# Computational notebook: a nanobody against the toxin MazF

Target, programmed cell death toxin MazF from *Limosilactobacillus*: MSKVQYKQGDIIYLDFSPAVDTEMEGIHPAVIISNDRYNRNTNYLMVVPITSGGTCFNGYVNLNGYKYIYGRVNATQIHCYSQERARSLPMERLRLEDFDKVKRQIGRVINDFCI

Starting nanobody, the first incumbent: QVQLVESGGGLVQAGGSLRLSCAASGNVLSHSPVGWYRQTPGSQRELVATISLKGSDYAGNTNYVDSVKGRFTISGDNAKNTVYLQMSSLKPEDTAVYYCNLLNIPPGSNRADEYWGQGTQVTVSS

A model of the two together, with the target as the first chain:
């Protein structure tokens, strides 16, 4: 069986549809935040989307100097999706400094949620 | 409104070679990644290889699934709006319908529209 090996920090295109209300819809790039063992051992990926539009808010991580991907990571919109939603092989990987920013934003949201 | 036409499939003996072509309508390859997928009856389509010619990287950023690395080569010709899959050292397990897929990403956008070709049959006999 030909299986794609997704790695933490990989950037892939995913189908976010169907969407409800103001949820992201359609095929967009996303960063894989789940670790390599989770990705290999489950049929899921945990991801955060990359958007090109909108007003910059806390929780966004701007991307600069990437070859194929531009815009900003919305680190507050975590999705756990089936790997079957993937529409590309990994195109690039997030640089470690940008991934660290994404991790901090996710951690901030989760820490505020947990007592 | 993008149309994709695959060609080059057929019957070949194991160890043989085929070259698939995917011709796109319009000038879309310089903006859009293209992938080859394959499907056997009763299974989902599986990604095989991708190429992106976006920006100044005209030689493309290519990627392959492990089962075809070293045997398959994806390439593109922007002047002809065509992507190729050169398949060599073919095995019976490569038997499938091969589909071309284009993710059209308009300049200044991250959102993609997905287009598929009609498919071309590849049959590898023992």
């Amino acid at each position: 069986m030909s299986k794609v090996q997704y790695k933490q920090g990989d950037i892939i295109y995913l189908d976010f549809s169907p969407a409800v209300d103001t949820e992201m819809e359609g095929i967009h790039p996303a960063v894989i935040i789940s670790n390599d063992r989770y990705n290999r051992n489950t049929n899921y990926l945990m991801v955060v989307p990359i958007t090109s539009g909108g007003t910059c808010f806390n929780g966004y991580v701007n991307l600069n100097g990437y070859k194929y991907i531009y815009g900003r990571v919305n680190a507050t919109q975590i999705h756990c999706y089936s790997q079957e939603r993937a529409r590309s092989l990994p195109m690039e990987r997030l640089r470690l400094e940008d991934f660290d920013k994404v991790k901090r934003q996710i951690g901030r949201v989760i820490n505020d949620f947990c007592i | 409104q993008v149309q994709l036409v695959e060609s080059g499939g057929g019957l070949v003996q194991a160890g043989g070679s085929l070259r698939l072509s995917c011709a796109a309508s319009g000038n879309v390859l310089s903006h859009s990644p293209v992938g080859w997928y394959r499907q056997t009856p009763g299974s989902q389509r599986e990604l095989v290889a991708t190429i992106s010619l976006k920006g100044s990287d005209y030689a493309g950023n290519t990627n392959y699934v492990d089962s075809v690395k070293g045997r398959f080569t994806i390439s593109g010709d922007n002047a002809k709006n065509t992507v190729y899959l050169q398949m060599s050292s073919l095995k019976p397990e490569d038997t499938a319908v091969y589909y071309c897929n284009l993710l059209n990403i308009p300049p200044g956008s991250n959102r993609a529209d997905e287009y598929w070709g009609q498919g071309t049959q590849v049959t590898v006999s023992s």

Each effect reported here rests on how a structure prediction model scored the interface, so structures and outcomes alike were computed, not measured. Residues are numbered sequentially along each chain.

## CDR3 and CDR2 beside the target's Tyr68 and Tyr70

The first variant carried one mutation in CDR3, glycine 108 to tryptophan. In the starting design, the backbone of Gly108 hydrogen-bonded the target's Tyr70. Predicted binding was weaker with tryptophan, and the incumbent stayed. The model could not place the new side chain reliably, so no contacts can be read from it. The large ring probably fits poorly where glycine had no side chain at all.

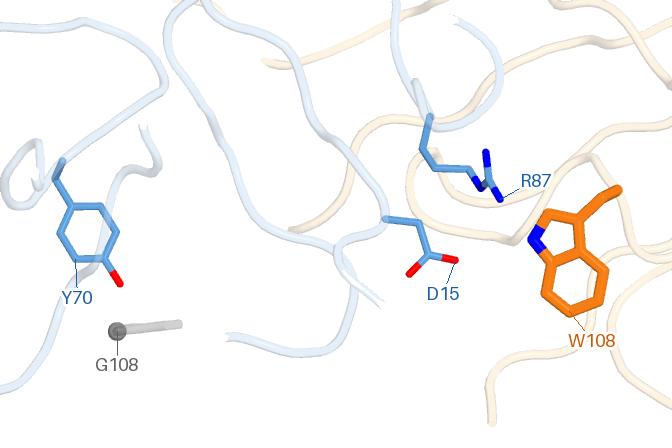
Glycine 108 to tryptophan, laid onto the earlier design's pose, with the old side chain in gray, the new one in orange and the target's Asp15, Tyr70 and Arg87 in blue. These views use one predicted model apiece and draw its polar contacts as dashes; only those that persist from model to model count as bonds in the text.

The second variant paired serine 52 to asparagine, in CDR2, with glycine 108 to alanine. Ser52 had packed against the target's Tyr68, while Gly108 supplied the same backbone hydrogen bond to Tyr70. The calculation disfavored the pair, which was dropped. Neither new residue was positioned with confidence, and the two mutations were not separated, so the loss cannot be assigned to either.

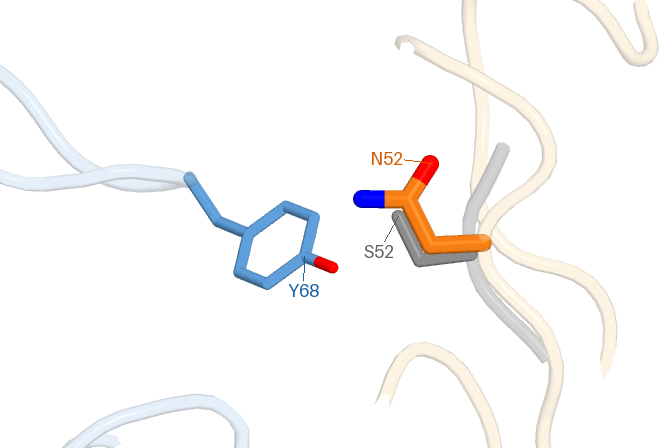
Serine 52 to asparagine, laid onto the earlier design's pose, with the target's Tyr68.

Next came serine 52 to arginine alone, replacing the same small contact with Tyr68. Computed binding went up, and this variant became the incumbent. Arg52 still packed on Tyr68 and also touched the target's Met91. The likely reason is length: arginine reaches a second target residue that serine did not.

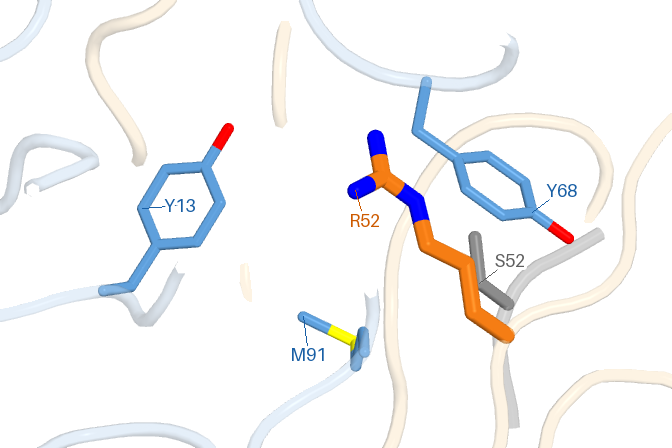
Serine 52 to arginine, with the target's Tyr13, Tyr68 and Met91.

## CDR3 around the target's Tyr13 and Ile27

Alanine 112 to glutamine was tried in CDR3. Ala112 packed on the target's Tyr13 and Ile27, and its backbone paired with that of Ile27. A large loss was predicted, leaving the incumbent in place. Gln112 had no dependable pose. A longer, polar side chain is probably a poor substitute for a small nonpolar one between these two residues.

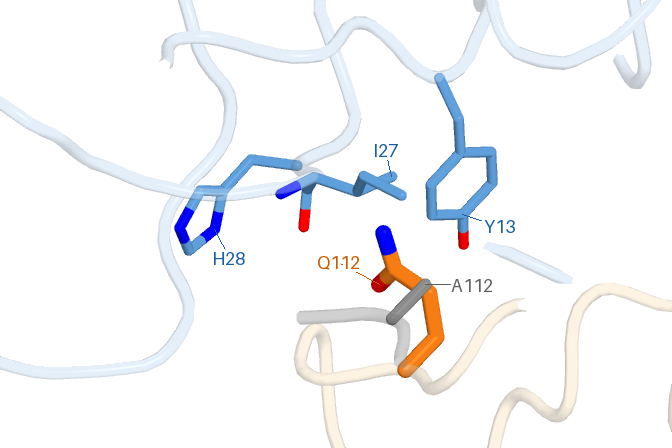
Alanine 112 to glutamine, with the target's Tyr13, Ile27 and His28.

Leucine 103 to methionine followed, also in CDR3. Leu103 packed against the target's Tyr13 and Arg87. Predicted binding was much weaker, so leucine was retained. Met103 was not placed with confidence. Both side chains are nonpolar, so the difference may lie in methionine's longer, more flexible shape.

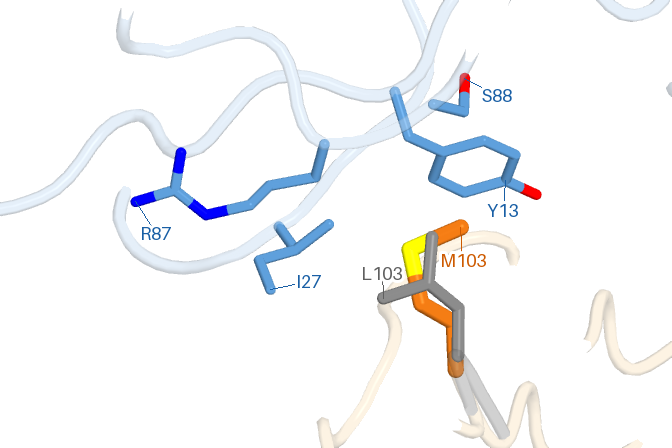
Leucine 103 to methionine, with the target's Tyr13, Ile27, Arg87 and Ser88.

The same methionine was then combined with serine 109 to threonine. Ser109 used its backbone to hydrogen-bond Tyr70. This pair, too, was expected to hurt binding, though less severely than methionine alone, and it was not carried forward. Here Met103 kept the contacts with Tyr13 and Arg87, and Thr109 kept the backbone hydrogen bond. The binder's Lys54 lost its packing on Tyr68, but that hardly accounts for the result.

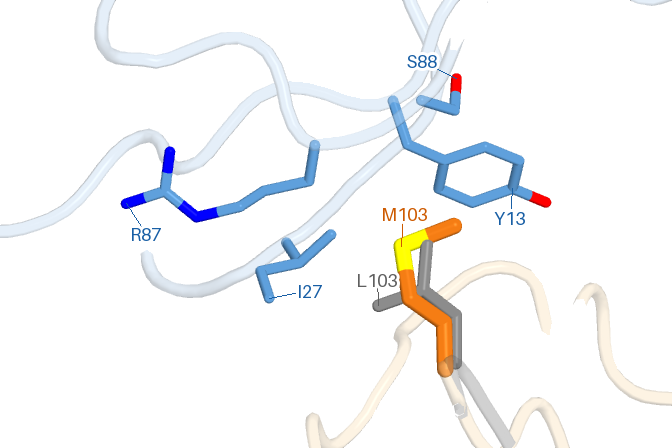
Leucine 103 to methionine in the variant that also carried serine 109 to threonine, with the target's Tyr13, Ile27, Arg87 and Ser88.

## CDR1 and the CDR3 stretch over Pro29 and Tyr70

One variant carried three mutations: serine 32 to asparagine in CDR1, and asparagine 110 to leucine and arginine 111 to glutamate in CDR3. Ser32 had no steady target contact. Asn110 packed on the target's Pro29 and Ser52, and its side chain hydrogen-bonded the backbone of Tyr70. Arg111 packed on His28. The trio was favored by the calculation and became the incumbent.

Asn32 still made no steady contact, and Glu111 stayed against His28. Leu110 gave up the side-chain hydrogen bond but packed on Pro29, Ile50, Thr51, Ser52 and Tyr70. Elsewhere, the binder's Pro33 now packed on Tyr13, and Thr50 hydrogen-bonded the backbone of Leu89, while Gly108 lost its bond to Tyr70. Leucine's wider nonpolar contact may have contributed, but the three mutations were never tested apart.

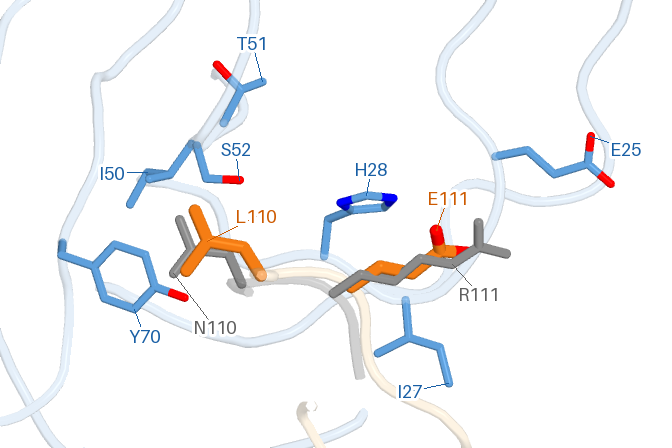
Asparagine 110 to leucine and arginine 111 to glutamate, with the target's Glu25, Ile27, His28, Ile50, Thr51, Ser52 and Tyr70.

Glycine 108 was changed again, this time to phenylalanine. In this incumbent, Gly108 only grazed Ser52 and Tyr70. Computed binding fell sharply, and glycine stayed. The new ring had no trustworthy pose; as with tryptophan, its bulk is the probable problem.

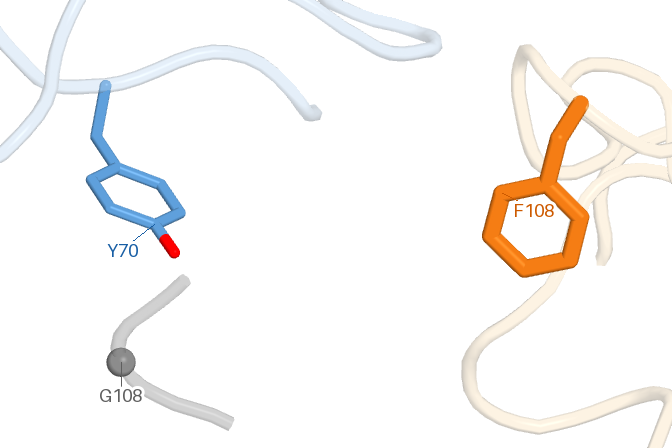
Glycine 108 to phenylalanine, laid onto the earlier design's pose, with the target's Tyr70.

Leucine 110 to tryptophan came next, replacing the broad nonpolar contact just described. It brought a large predicted loss, and the incumbent was unchanged. Yet Trp110 touched more of the target, adding Tyr13 and Ile69 and a side-chain hydrogen bond to the backbone of Tyr70. Meanwhile the binder's Asp66 lost its backbone pairing with Lys3 and its packing on Gln5. Perhaps the bulky ring shifted the fit elsewhere.

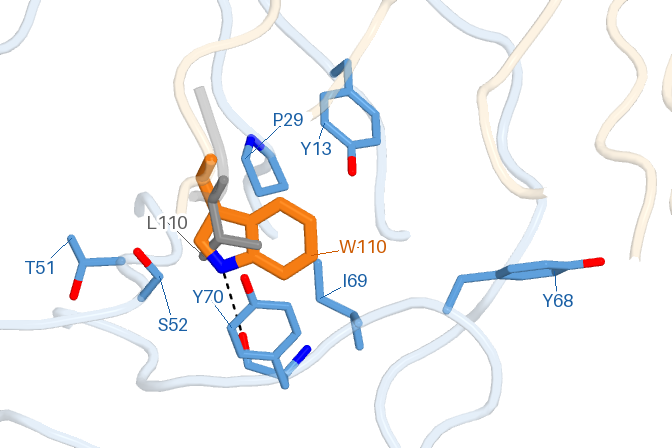
Leucine 110 to tryptophan, with the target's Tyr13, Pro29, Thr51, Ser52, Tyr68, Ile69 and Tyr70.

Another triple variant combined proline 33 to phenylalanine in CDR1 with isoleucine 105 to valine and leucine 110 to threonine in CDR3. Pro33 and Ile105 both packed on Tyr13, and Leu110 covered Pro29, Ile50, Thr51, Ser52 and Tyr70. Predicted binding was weaker, so none of the three was kept.

Phe33 reached Met91 as well as Tyr13, and Val105 held on to Tyr13. Thr110 gained a hydrogen bond to His28 but lost Tyr70. The binder's Thr50 also lost its hydrogen bond to Leu89 and its packing on Met91. Those losses may matter, but the variant does not show which mutation was responsible.

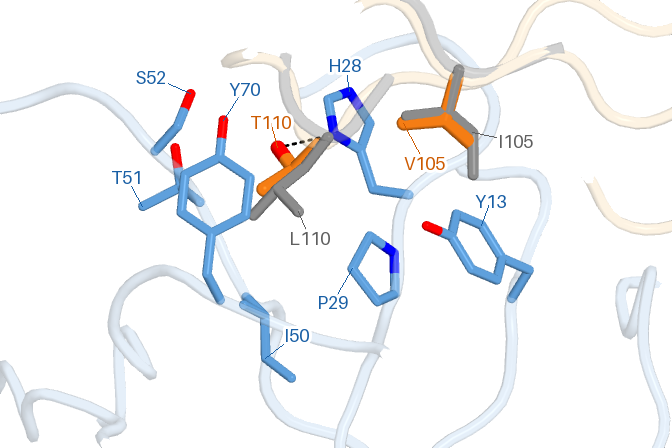
Leucine 110 to threonine and isoleucine 105 to valine, with the target's Tyr13, His28, Pro29, Ile50, Thr51, Ser52 and Tyr70.

## CDR1 and CDR2 facing the target's Leu89 to Glu92

Proline 33 to isoleucine was then tested alone, again starting from a residue that packed on Tyr13. A large gain was predicted, and isoleucine entered the incumbent. Ile33 packed on both Tyr13 and Met91. Ala112 regained its contact with Tyr13, and the backbone of Leu110 hydrogen-bonded the same residue. Isoleucine's nonpolar, branched side chain seems to suit this spot; reaching Met91 cannot be the whole story, since Phe33 did so too.

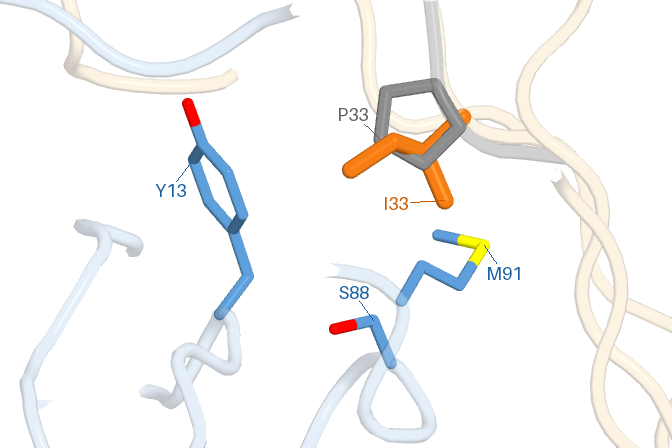
Proline 33 to isoleucine, with the target's Tyr13, Ser88 and Met91.

In CDR2, threonine 50 was changed to tyrosine. Thr50 packed on the target's Ser88, Leu89 and Met91, and its side chain hydrogen-bonded the backbone of Leu89. The calculation strongly disfavored the change, and threonine remained. Tyr50 nevertheless packed on Leu89, Pro90 and Met91 and hydrogen-bonded the backbone of all three. The contact list therefore does not explain the loss, although crowding by the larger ring is possible.

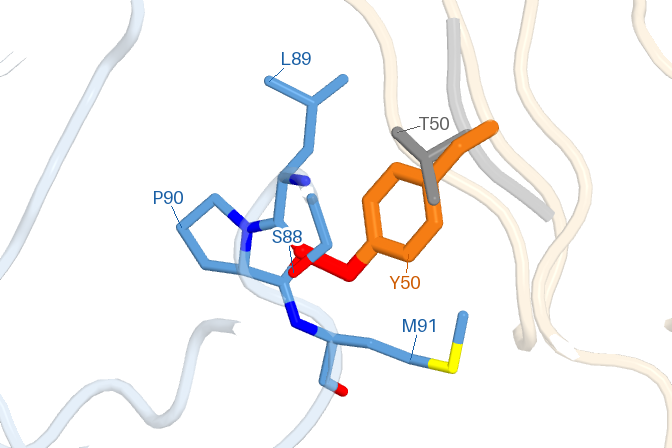
Threonine 50 to tyrosine, with the target's Ser88, Leu89, Pro90 and Met91.

The next variant joined leucine 53 to methionine, in CDR2, with leucine 110 to asparagine, which restored the starting residue in CDR3. Leu53 only brushed Tyr68, while Leu110 had its broad packing and a backbone hydrogen bond to Tyr13. Predicted binding was stronger, and both mutations were carried forward.

Met53 made no steady contact. Asn110 kept Pro29 and again hydrogen-bonded the backbone of Tyr70 through its side chain. Arg52 exchanged its packing on Tyr68 for a hydrogen bond to that residue's backbone and a salt bridge with Glu92, and the binder's His31 hydrogen-bonded the backbone of Lys67. The pairing of opposite charges at Arg52 and Glu92 may have helped, but the gain cannot be assigned to either mutation.

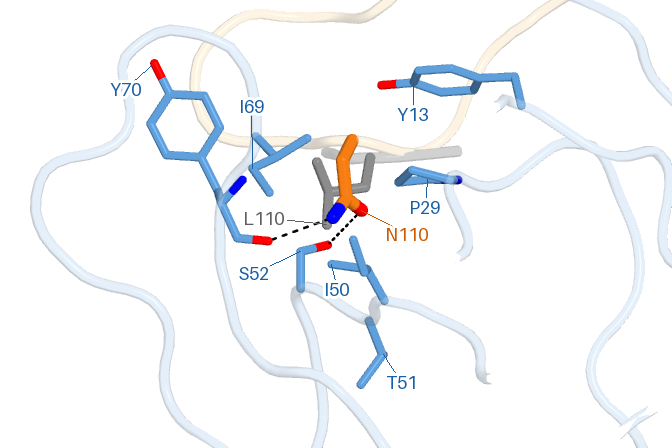
Leucine 110 to asparagine, with the target's Tyr13, Pro29, Ile50, Thr51, Ser52, Ile69 and Tyr70.

## Leucine 103 and isoleucine 51

Leucine 103 was revisited, now as a mutation to phenylalanine. Leu103 packed on the target's Tyr13, Ile27 and Arg87. Computed binding went down by a wide margin, and leucine was kept. Phe103 had no confident position. Its rigid ring is probably too large for the space leucine fills.

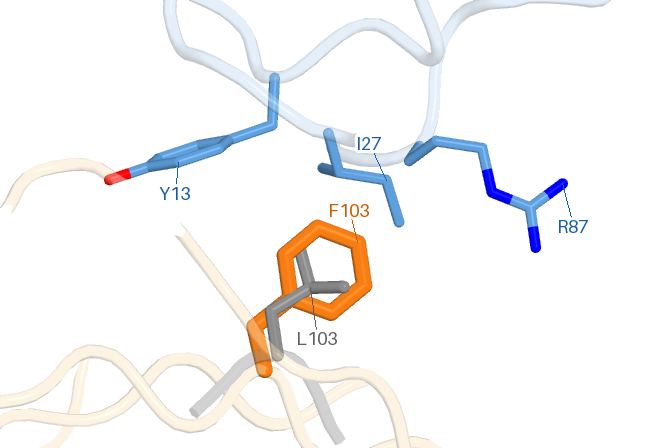
Leucine 103 to phenylalanine, with the target's Tyr13, Ile27 and Arg87.

Isoleucine 51 to proline was the change in CDR2. Ile51 made only marginal contact with Met91. The variant was expected to hurt binding badly, and the incumbent stood. Pro51 had no steady contact itself, but its neighbor Thr50 lost its packing on Leu89 and Met91, and His31 lost its hydrogen bond to Lys67. Proline's rigid ring probably disturbed the loop, despite new contacts from Leu47 and Arg52.

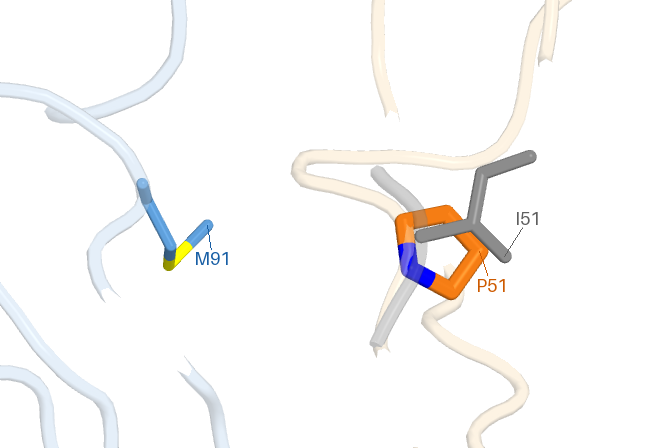
Isoleucine 51 to proline, with the target's Met91.

The last incumbent, and the best design overall, was therefore the variant with methionine 53 and asparagine 110. It also carried asparagine 32, isoleucine 33, arginine 52 and glutamate 111, and its predicted binding was far stronger than that of the start.

Final design: QVQLVESGGGLVQAGGSLRLSCAASGNVLSHNIVGWYRQTPGSQRELVATIRMKGSDYAGNTNYVDSVKGRFTISGDNAKNTVYLQMSSLKPEDTAVYYCNLLNIPPGSNEADEYWGQGTQVTVSS

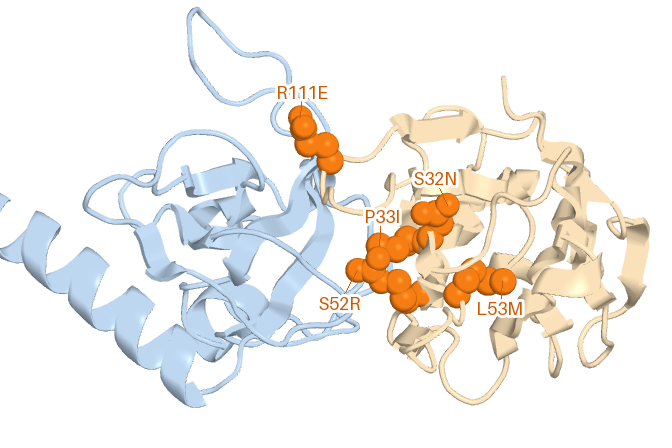
The whole final complex, with the target in pale blue, the binder in pale orange and the side chains that differ from the start as orange spheres.

## What this target wants from a binder

The predictions favor a compact nonpolar core against the target's Tyr13 and Ile27. Leucine is preferred at position 103 over methionine or phenylalanine, and small alanine at 112 over glutamine. At 33, isoleucine is favored over proline; phenylalanine there was seen only in a losing combination.

Around the target's Leu89 to Glu92, the predictions favor threonine at 50 and a long, positively charged arginine at 52, which can reach Met91 and Glu92. Isoleucine 51 is worth keeping despite its slight contact, because proline there was strongly disfavored.

Position 108 is best left as glycine: both large aromatics lost, and alanine failed only alongside another mutation. At 110, asparagine and leucine each appeared in improved combinations, so the choice between them remains open, while tryptophan is best avoided. The separate effects of asparagine 32, methionine 53 and glutamate 111 are unknown.

More contacts did not reliably mean stronger predicted binding: tryptophan 110 and tyrosine 50 both touched plenty of the target and still lost heavily. The predictions favor side chains that fit without disturbing their neighbors.